# Substitutions in a nanobody directed at a probable Fe(2+)-trafficking protein

The target was the probable Fe(2+)-trafficking protein of Francisella tularensis subsp. holarctica.

Target sequence: MTKVFCKKYHQELDAIPFQPLPGELGKKIHNEISNKAWQAWLAHQTILINEYRLNLIEPKAKEFLKEEMYKFLFEGKEEKPEQFSEI

Starting nanobody, numbered sequentially rather than by an antibody scheme: QVQLVESGGGLVQAGGSLRLSCAASGSIDENDYFGWYRQAPGKQRELVAAITHGGDTAYADSVKGRFTISRDNAKNTVYLQMNSLKPGDTAVYYCNLLSTLDFALFGYWGQGTQVTVSS

Computed backbone of the complex, before any changes:
């Protein structure tokens, strides 16, 4: 299995076996996200769909999920002290 | 919606062979792909093998050279030929379909089939 340096987990892990989505975002995910992180996203997505009762036919629901996917995979939520950043 | 039904599991002695099948019902896109995962007790589910509609394959290092994934697109069925089985291959094997019809946001899972390899 091909290895990738996973940007979510910050370590070398097994890659997703095939590009998971078409286009440039799919290529980025395939190159930068482990299969472990991808499976964690799919599980998280199920939670979001159920908690927000999303209708997957609606364009707004798809856009919301795409934004949440990007945040989950690439944008760790770190609290940075405002005083530290501005000093 | 897709339903996946695995079959072909069972008890086998080390060094033996088994062939798993996964029949899919429902709408399947040419961009979808199947995977076989396995989960031993107390361990995380791990990818074993995957195959695209076009026949491209990927394997876990632990099974490469021993397992062969194949598919019959006319029957919407994916197979896992498992040769030279070891006790460490003992697990519940799950068929997975990653669908792009729903924005590639859902994997469909079968209920699993037990494979037990005795020494």
């Amino acid at each position: 299995m091909t290895k990738v340096f996973c940007k979510k987990y910050h370590q070398e892990l097994d890659a997703i076996p095939f590009q998971p989505l078409p286009g440039e975002l799919g290529k980025k995910i395939h190159n930068e996200i482990s299969n472990k992180a991808w499976q964690a996203w799919l599980a998280h997505q199920t939670i979001l769909i159920n908690e927000y009762r999303l209708n997957l036919i609606e364009p707004k629901a798809k856009e919301f999920l795409k934004e949440e996917m990007y945040k989950f995979l690439f944008e760790g939520k770190e609290e940075k002290p405002e005083q530290f950043s501005e000093i | 919606q897709v339903q996946l039904v695995e079959s072909g599991g069972g008890l086998v002695q080390a060094g033996g062979s088994l062939r798993l099948s996964c029949a899919a019902s429902g709408s399947i896109d040419e961009n979808d792909y199947f995977g076989w995962y396995r989960q031993a007790p107390g361990k995380q589910r791990e990818l074993v093998a995957a195959i695209t509609h076009g026949g491209d394959t990927a394997y876990a290092d632990s099974v490469k050279g021993r397992f062969t994934i194949s598919r019959d697109n006319a029957k919407n069925t994916v197979y896992l030929q498992m040769n030279s089985l070891k006790p460490g291959d003992t697990a519940v094997y799950y068929c997975n379909l990653l669908s792009t019809l729903d924005f590639a946001l859902f994997g469909y899972w079968g209920q699993g089939t037990q494979v037990t390899v005795s020494s």

All structures and binding outcomes described here were computed by a predictive model, and none was measured.

(1) The first mutant carried L105Q in CDR3. Leu105 had no assignable contacts, because the starting nanobody could not be placed reliably on the target. Predicted binding was far stronger, and the mutant became the reference, the design on which subsequent mutants were built and judged. Gln105 hydrogen-bonded to the target's Trp38 and Pro20 backbone, packed against Trp38, and bonded through its own backbone to target Gln45. Its amide, which offers hydrogen bonds that leucine cannot, probably anchored the loop.

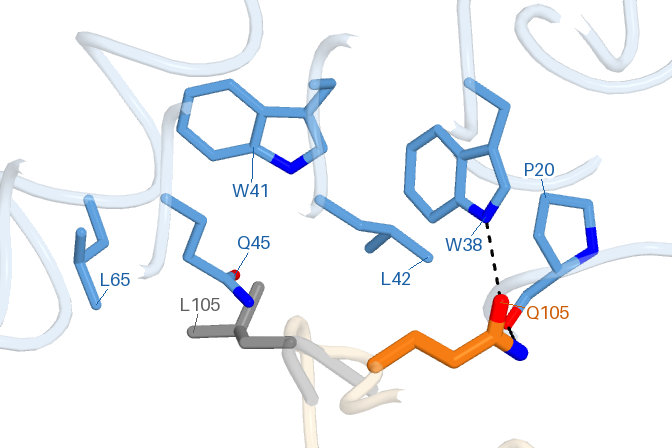
L105Q, with the old side chain in gray, the new one in orange, and target residues including Pro20, Trp38 and Gln45 in blue. In every panel, a dashed line is a polar contact in that particular model; the discussion ignores those that don't recur across predictions.

(2) L98Y replaced a CDR3 leucine that only grazed Gln39 and Leu42 on a target helix. The substitution was computed to be unfavorable and was dropped. Tyr98 lay against target Pro20, Trp38 and Leu42 and hydrogen-bonded to the Pro20 backbone, while the nanobody's Gln105 lost its bonds to Pro20 and Trp38. The larger ring appeared to compete with the glutamine for the same site.

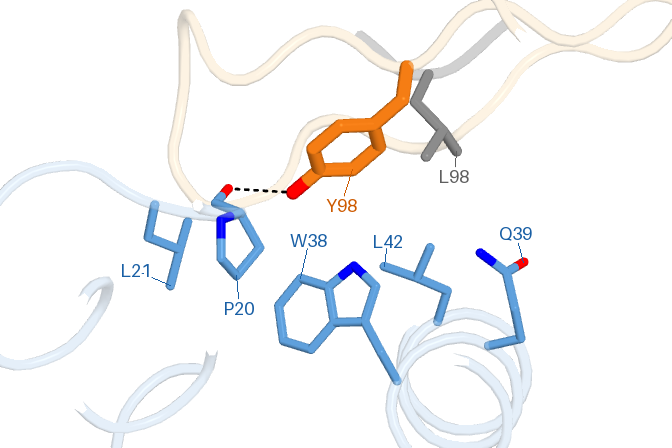
L98Y beside target Pro20, Trp38, Gln39 and Leu42.

(3) Ala104 of CDR3, in faint contact with target Leu21 and Gln45, was enlarged by A104V. Predicted binding was essentially unchanged, and the reference kept alanine. Valine added only a marginal contact with target Leu65, suggesting that its extra methyl groups were tolerated but buried little surface.

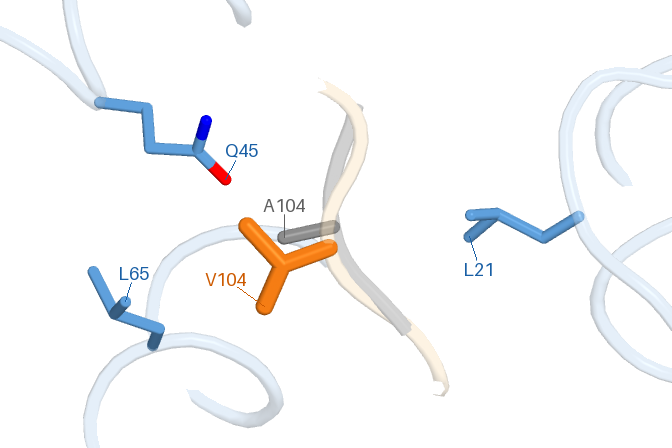
A104V with target Leu21, Gln45 and Leu65.

(4) D56T/G107N altered Asp56 in CDR2, which brushed target Phe18, and Gly107 in CDR3, which had no persistent target contact. The pair was expected to enhance affinity, and both substitutions entered the reference. Thr56 still only brushed Phe18, but Asn107 hydrogen-bonded to target Gln39, and the nanobody's Gln105 gained packing on target Leu42. The new bond was a plausible source of the gain, although neither substitution was tested alone.

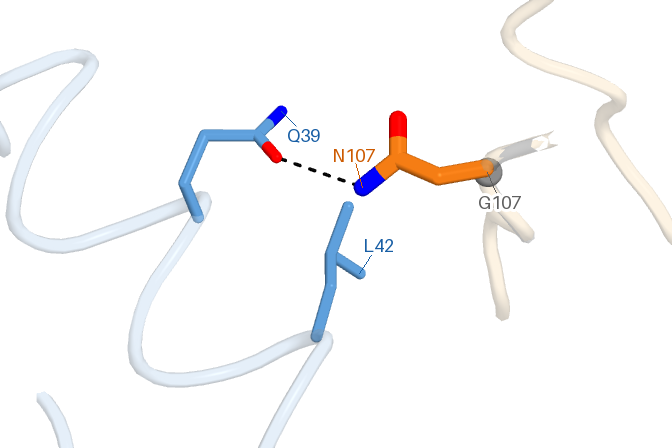
G107N next to target Gln39 and Leu42.

(5) I51V shortened a CDR2 residue lying at the edge of target Phe18. The mutant came out level with the reference in the prediction and was not adopted. Val51 made similarly slight contact, so the missing methyl group probably mattered little to the interface.

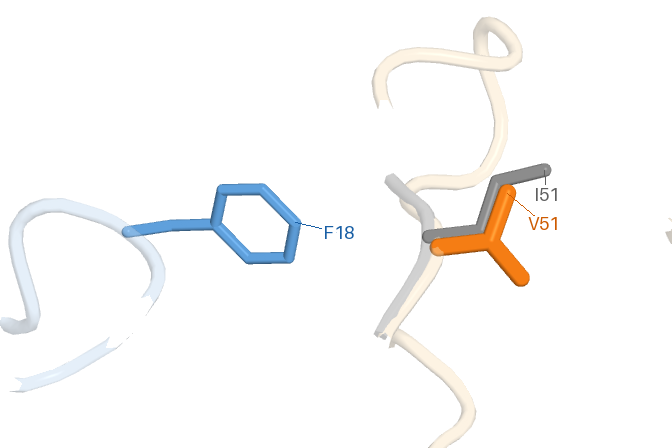
I51V near target Phe18.

(6) T52M/N107R replaced Thr52 of CDR2, which rested on target Phe18, and Asn107 of CDR3, the hydrogen-bonding partner of target Gln39. Predicted binding was far weaker, and the reference stood. No reliable binding arrangement emerged, so new contacts could not be assigned. Either longer side chain might have crowded a site suited to a compact polar residue, but their effects could not be separated.

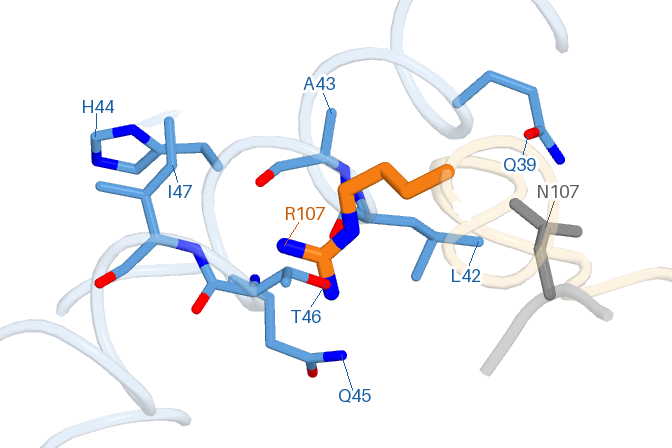
N107R, superimposed on the reference pose, with target residues including Gln39, Leu42 and Thr46.

(7) L98F returned to the CDR3 leucine, which now lightly touched only target Leu42. The substitution was predicted to weaken binding greatly and was rejected. Phe98 packed on target Trp38 and Leu42, and framework Tyr37 gained a hydrogen bond to target Gln39. However, the nanobody's Gln105 traded packing on target Leu42 for Leu21 and lost its bonds to Pro20 and Trp38. Both aromatic residues tried at position 98 thus seemed to gain contacts at the glutamine's expense.

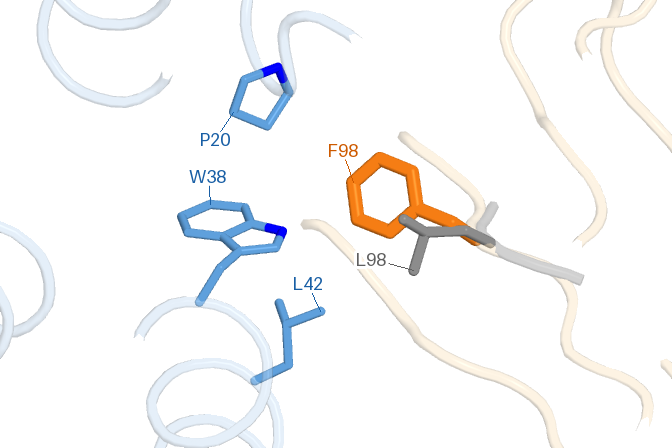
L98F with target Pro20, Trp38 and Leu42.

(8) Q105I replaced the CDR3 glutamine that hydrogen-bonded to target Pro20 and Trp38 and packed against both, as well as Leu42. This mutant came out far behind in the prediction, and glutamine was retained. Ile105 packed on target Leu21, Trp38 and Leu42 and preserved the backbone bond to Gln45, but could form no side-chain hydrogen bonds. The nanobody's Phe103 and Phe106 also lost packing, although other positions gained contacts. Hydrophobic contact was apparently a poor replacement for the amide's bonds.

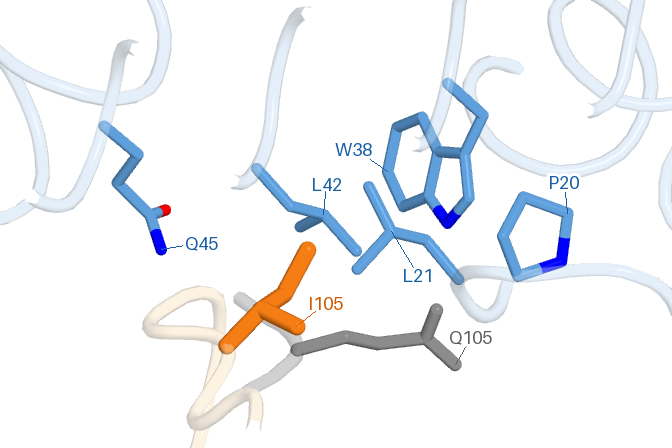
Q105I among target Pro20, Leu21, Trp38, Leu42 and Gln45.

(9) Y33L/Y59L exchanged two tyrosines: Tyr33 in CDR1 lay against target Phe18, and Tyr59 in CDR2 shared a backbone-to-backbone hydrogen bond with target Met1. The pair was expected to reduce affinity and was not kept. Both leucines preserved these interactions, while in CDR2 Thr56 gained packing on Phe18 and Ala50 lost it. Leucine may have fitted Phe18 less well than an aromatic ring, but the contacts did not clearly explain the loss or assign it to either substitution.

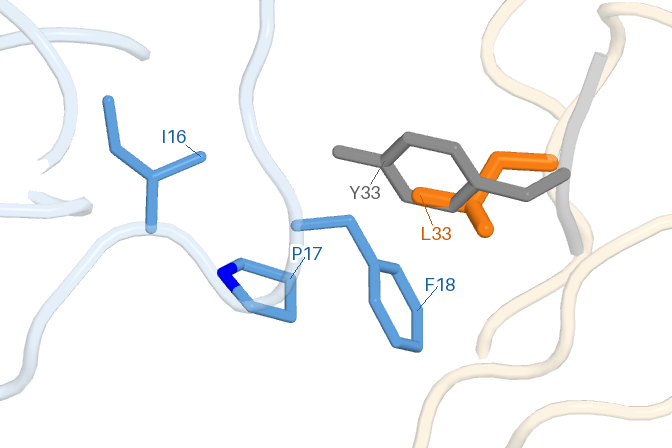
Y33L beside target Ile16, Pro17 and Phe18.

(10) F106Y added a hydroxyl to the CDR3 ring that sat against target Ile49 and Leu56. Predicted binding was weaker, so phenylalanine stayed. Tyr106 kept Ile49 but lost Leu56, and the nanobody's Phe103 left target Lys62 while gaining Leu21 and Met69. A polar group was probably ill suited to this aliphatic patch, since a hydroxyl is costly to bury without a partner.

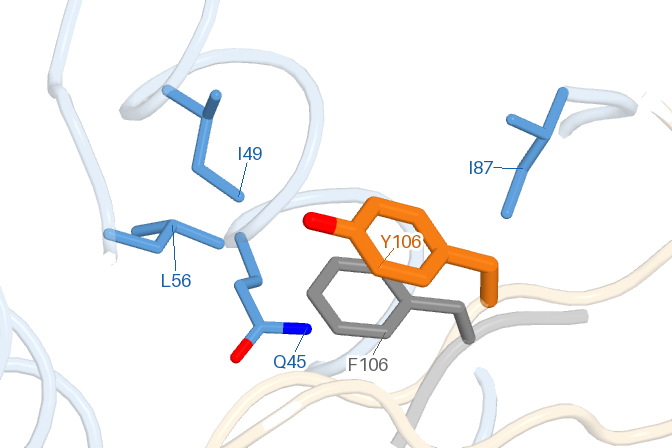
F106Y with target Gln45, Ile49, Leu56 and Ile87.

(11) Y33P placed proline in CDR1, where tyrosine had packed against target Phe18. The change was computed to be highly unfavorable and was discarded. The mutant could not be positioned on the target with confidence. Proline removes the aromatic ring and restricts the backbone, and either effect could have disrupted the surface that received Phe18.

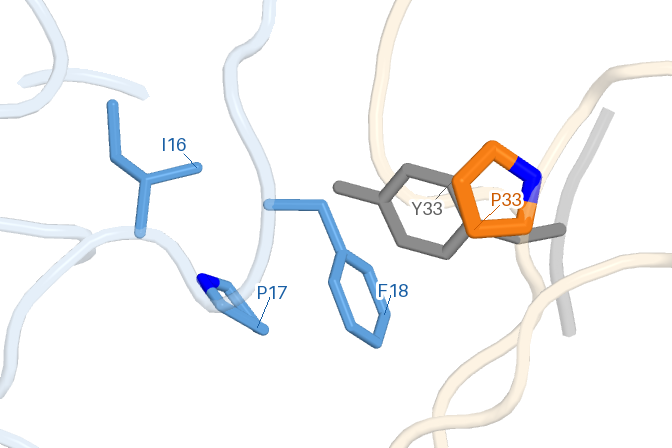
Y33P with target Ile16, Pro17 and Phe18.

(12) F106D introduced a carboxylate at the CDR3 position that covered target Ile49 and Leu56. It was expected to reduce affinity sharply, and the reference was unchanged. Asp106 made no lasting target contact. The nanobody's Phe103 and Gln105 lost packing on target Lys62 and Leu42, respectively, although its Asn107 picked up Leu42. Together with F106Y, this suggested that the patch favored a large nonpolar side chain.

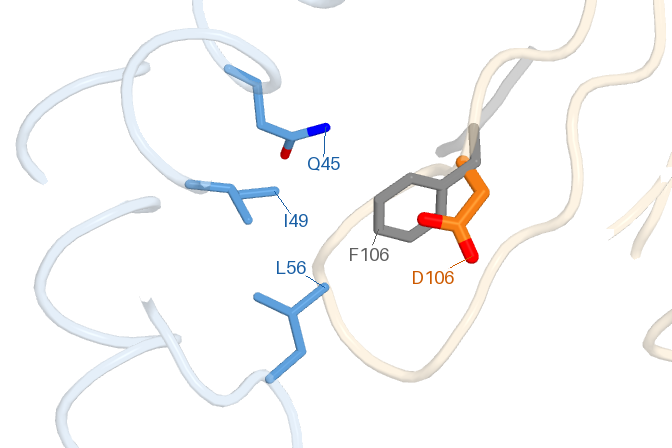
F106D near target Gln45, Ile49 and Leu56.

(13) T57V/L98N changed two lightly engaged residues, CDR2 Thr57 near target Phe18 and CDR3 Leu98 near target Leu42. The mutant fell far behind in the prediction and was set aside. Val57 remained peripheral, and Asn98 only skimmed target Trp38 and Leu42. The nanobody's Gln105 shifted its packing from target Leu42 to Leu21, and framework Tyr37 bonded to target Gln39. These modest changes did not explain so large a loss. Leu98 may have supported the shape of CDR3, but an effect of T57V could not be excluded.

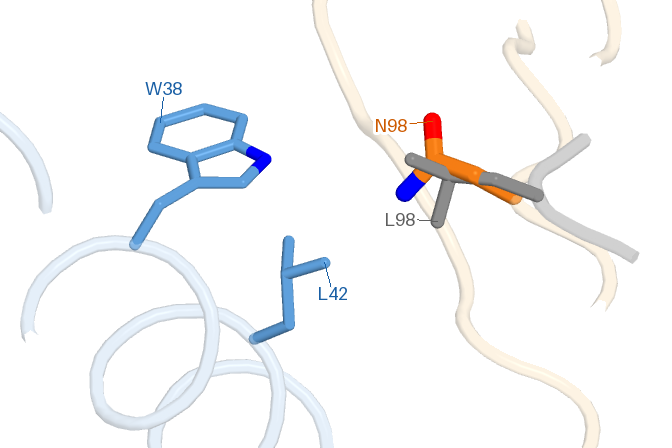
L98N beside target Trp38 and Leu42.

(14) F103Y/A104P altered adjacent CDR3 residues: Phe103 packed on target Lys62 and Leu65, and Ala104 grazed target Leu21 and Gln45. The combination was predicted to weaken binding and was not carried forward. Tyr103 contacted target Leu21, Leu65, Lys66 and Met69 and hydrogen-bonded to the Leu65 backbone, while Pro104 lay on Leu56 and Leu65. However, the nanobody's Asp102 lost its salt bridge to target Lys62, and Gln105 lost both its bond to and its packing on target Trp38. These losses presumably outweighed the added contacts.

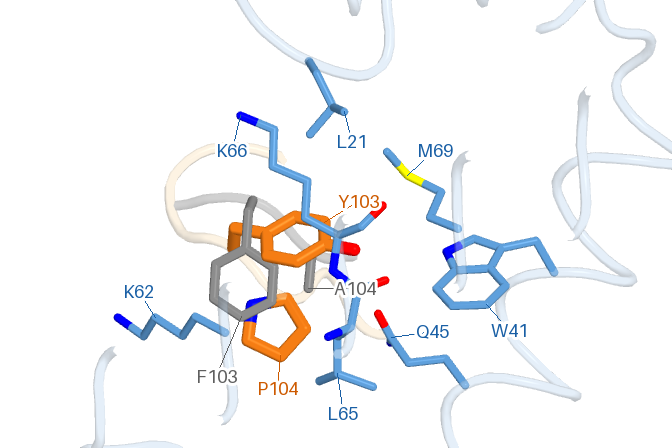
F103Y/A104P with target residues including Leu21, Lys62, Leu65, Lys66 and Met69.

(15) T52N replaced the CDR2 threonine that rested on target Phe18. The substitution was computed to be favorable, and this mutant became the reference. Asn52 still packed on Phe18, against which the nanobody's Thr56 gained packing and Ala58 lost it. In CDR3, Asp102 lost its salt bridge to target Lys62, and Phe103 lost target Leu65. The flat amide may have seated Phe18 better, although the contacts gave no clear explanation.

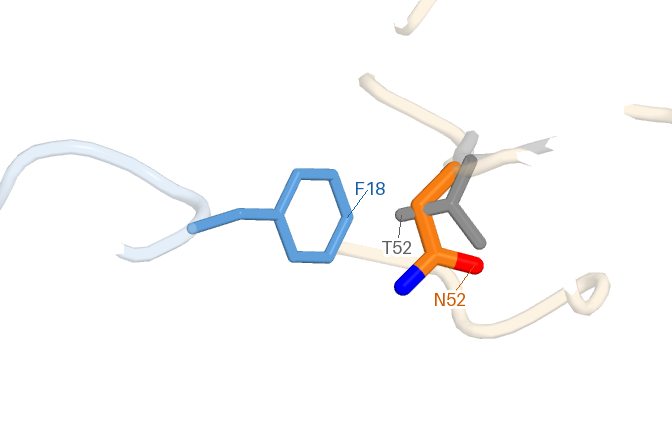
T52N next to target Phe18.

(16) Q105R put a longer, charged side chain in place of the CDR3 glutamine that packed on and hydrogen-bonded to target Pro20 and Trp38. Predicted binding was much weaker, and the reference was retained. Arg105 kept the bonds to the target's Pro20 backbone and Gln45 and lay against Leu21 and Trp38, but lacked the Trp38 hydrogen bond and Pro20 packing. A likely reason was that glutamine can both donate to a backbone carbonyl and accept from the indole NH, whereas the arginine side chain only donates.

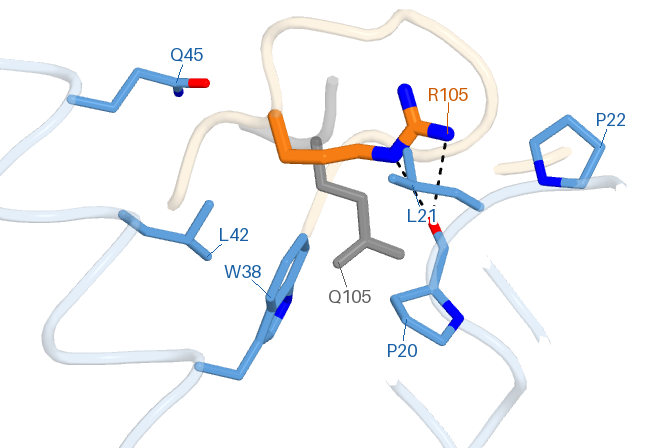
Q105R among target residues including Pro20, Leu21, Trp38 and Gln45.

(17) A104P was next made alone, at the CDR3 alanine that lightly touched target Leu21 and Gln45. It came out behind in the prediction and was dropped. Pro104 packed on target Leu56, Lys62 and Leu65, and the nanobody's Tyr33 and Phe103 also gained contacts. Its Gln105, however, lost packing on target Pro20 and the bond to Trp38. Since valine had been tolerated here, proline's backbone constraint probably disturbed the neighboring glutamine.

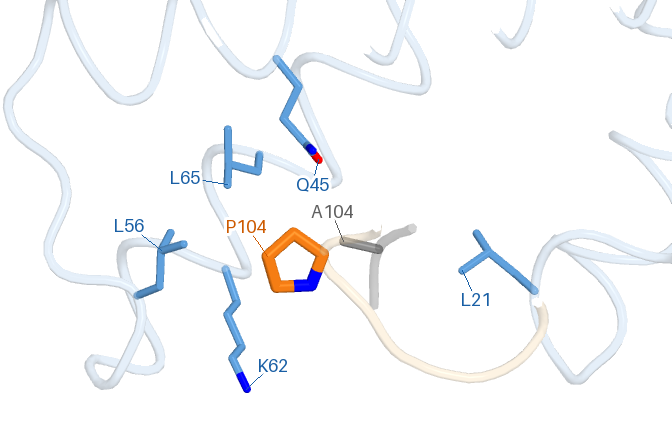
A104P with target Leu21, Gln45, Leu56, Lys62 and Leu65.

(18) T56M lengthened a CDR2 residue that packed against target Phe18. The substitution was expected to reduce affinity, and threonine was kept. Met56 made only glancing contact with Phe18, suggesting that the flexible chain settled against the ring less readily than the short, branched threonine.

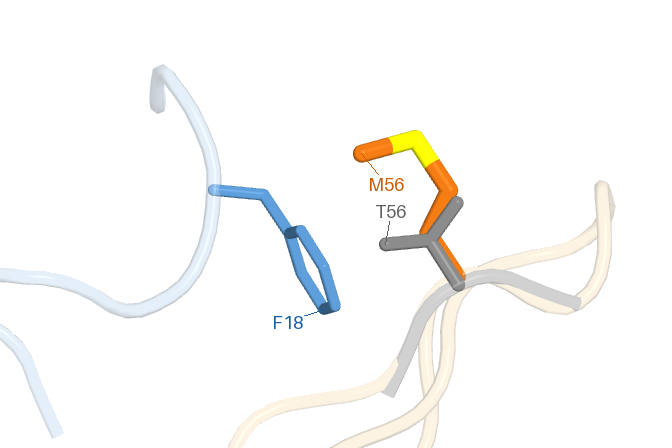
T56M near target Phe18.

The best design overall was mutant 15, which carried T52N/D56T/L105Q/G107N. It had a confidently modelled interface and far stronger predicted binding than the starting nanobody.

Final sequence: QVQLVESGGGLVQAGGSLRLSCAASGSIDENDYFGWYRQAPGKQRELVAAINHGGTTAYADSVKGRFTISRDNAKNTVYLQMNSLKPGDTAVYYCNLLSTLDFAQFNYWGQGTQVTVSS

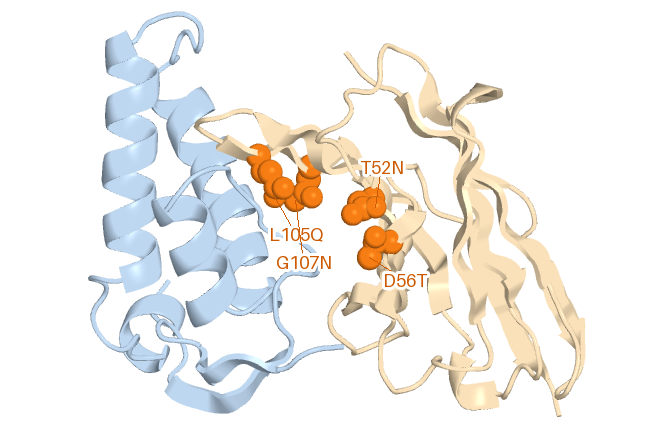
The final complex, with the target in pale blue, the nanobody in pale orange, and side chains that differ from the start as orange spheres.

Above all, the predictions favored glutamine at nanobody position 105, bridging the target's Pro20 backbone and Trp38; leucine, isoleucine and arginine all fared far worse. Elsewhere in CDR3, they favored nonpolar Phe106 against target Ile49 and Leu56, leucine at 98, and alanine or valine at 104. The best design also placed Asn107 against target Gln39 and Phe103 along target Lys62 and Lys66, although neither position was varied alone.

A second patch surrounded target Phe18 with the nanobody's aromatic Tyr33 and compact Ala50, Asn52 and Thr56. The nanobody's Leu47, Tyr59 and Asp61 held target Met1, and its Tyr37 hydrogen-bonded to target Asn35 and Gln39.

The predictions disfavored aromatic residues at nanobody position 98, proline at 33 or 104, a hydroxyl or negative charge at 106, and methionine at 56. Whenever added packing came with the loss of the hydrogen bond between nanobody position 105 and target Trp38, predicted binding was weaker.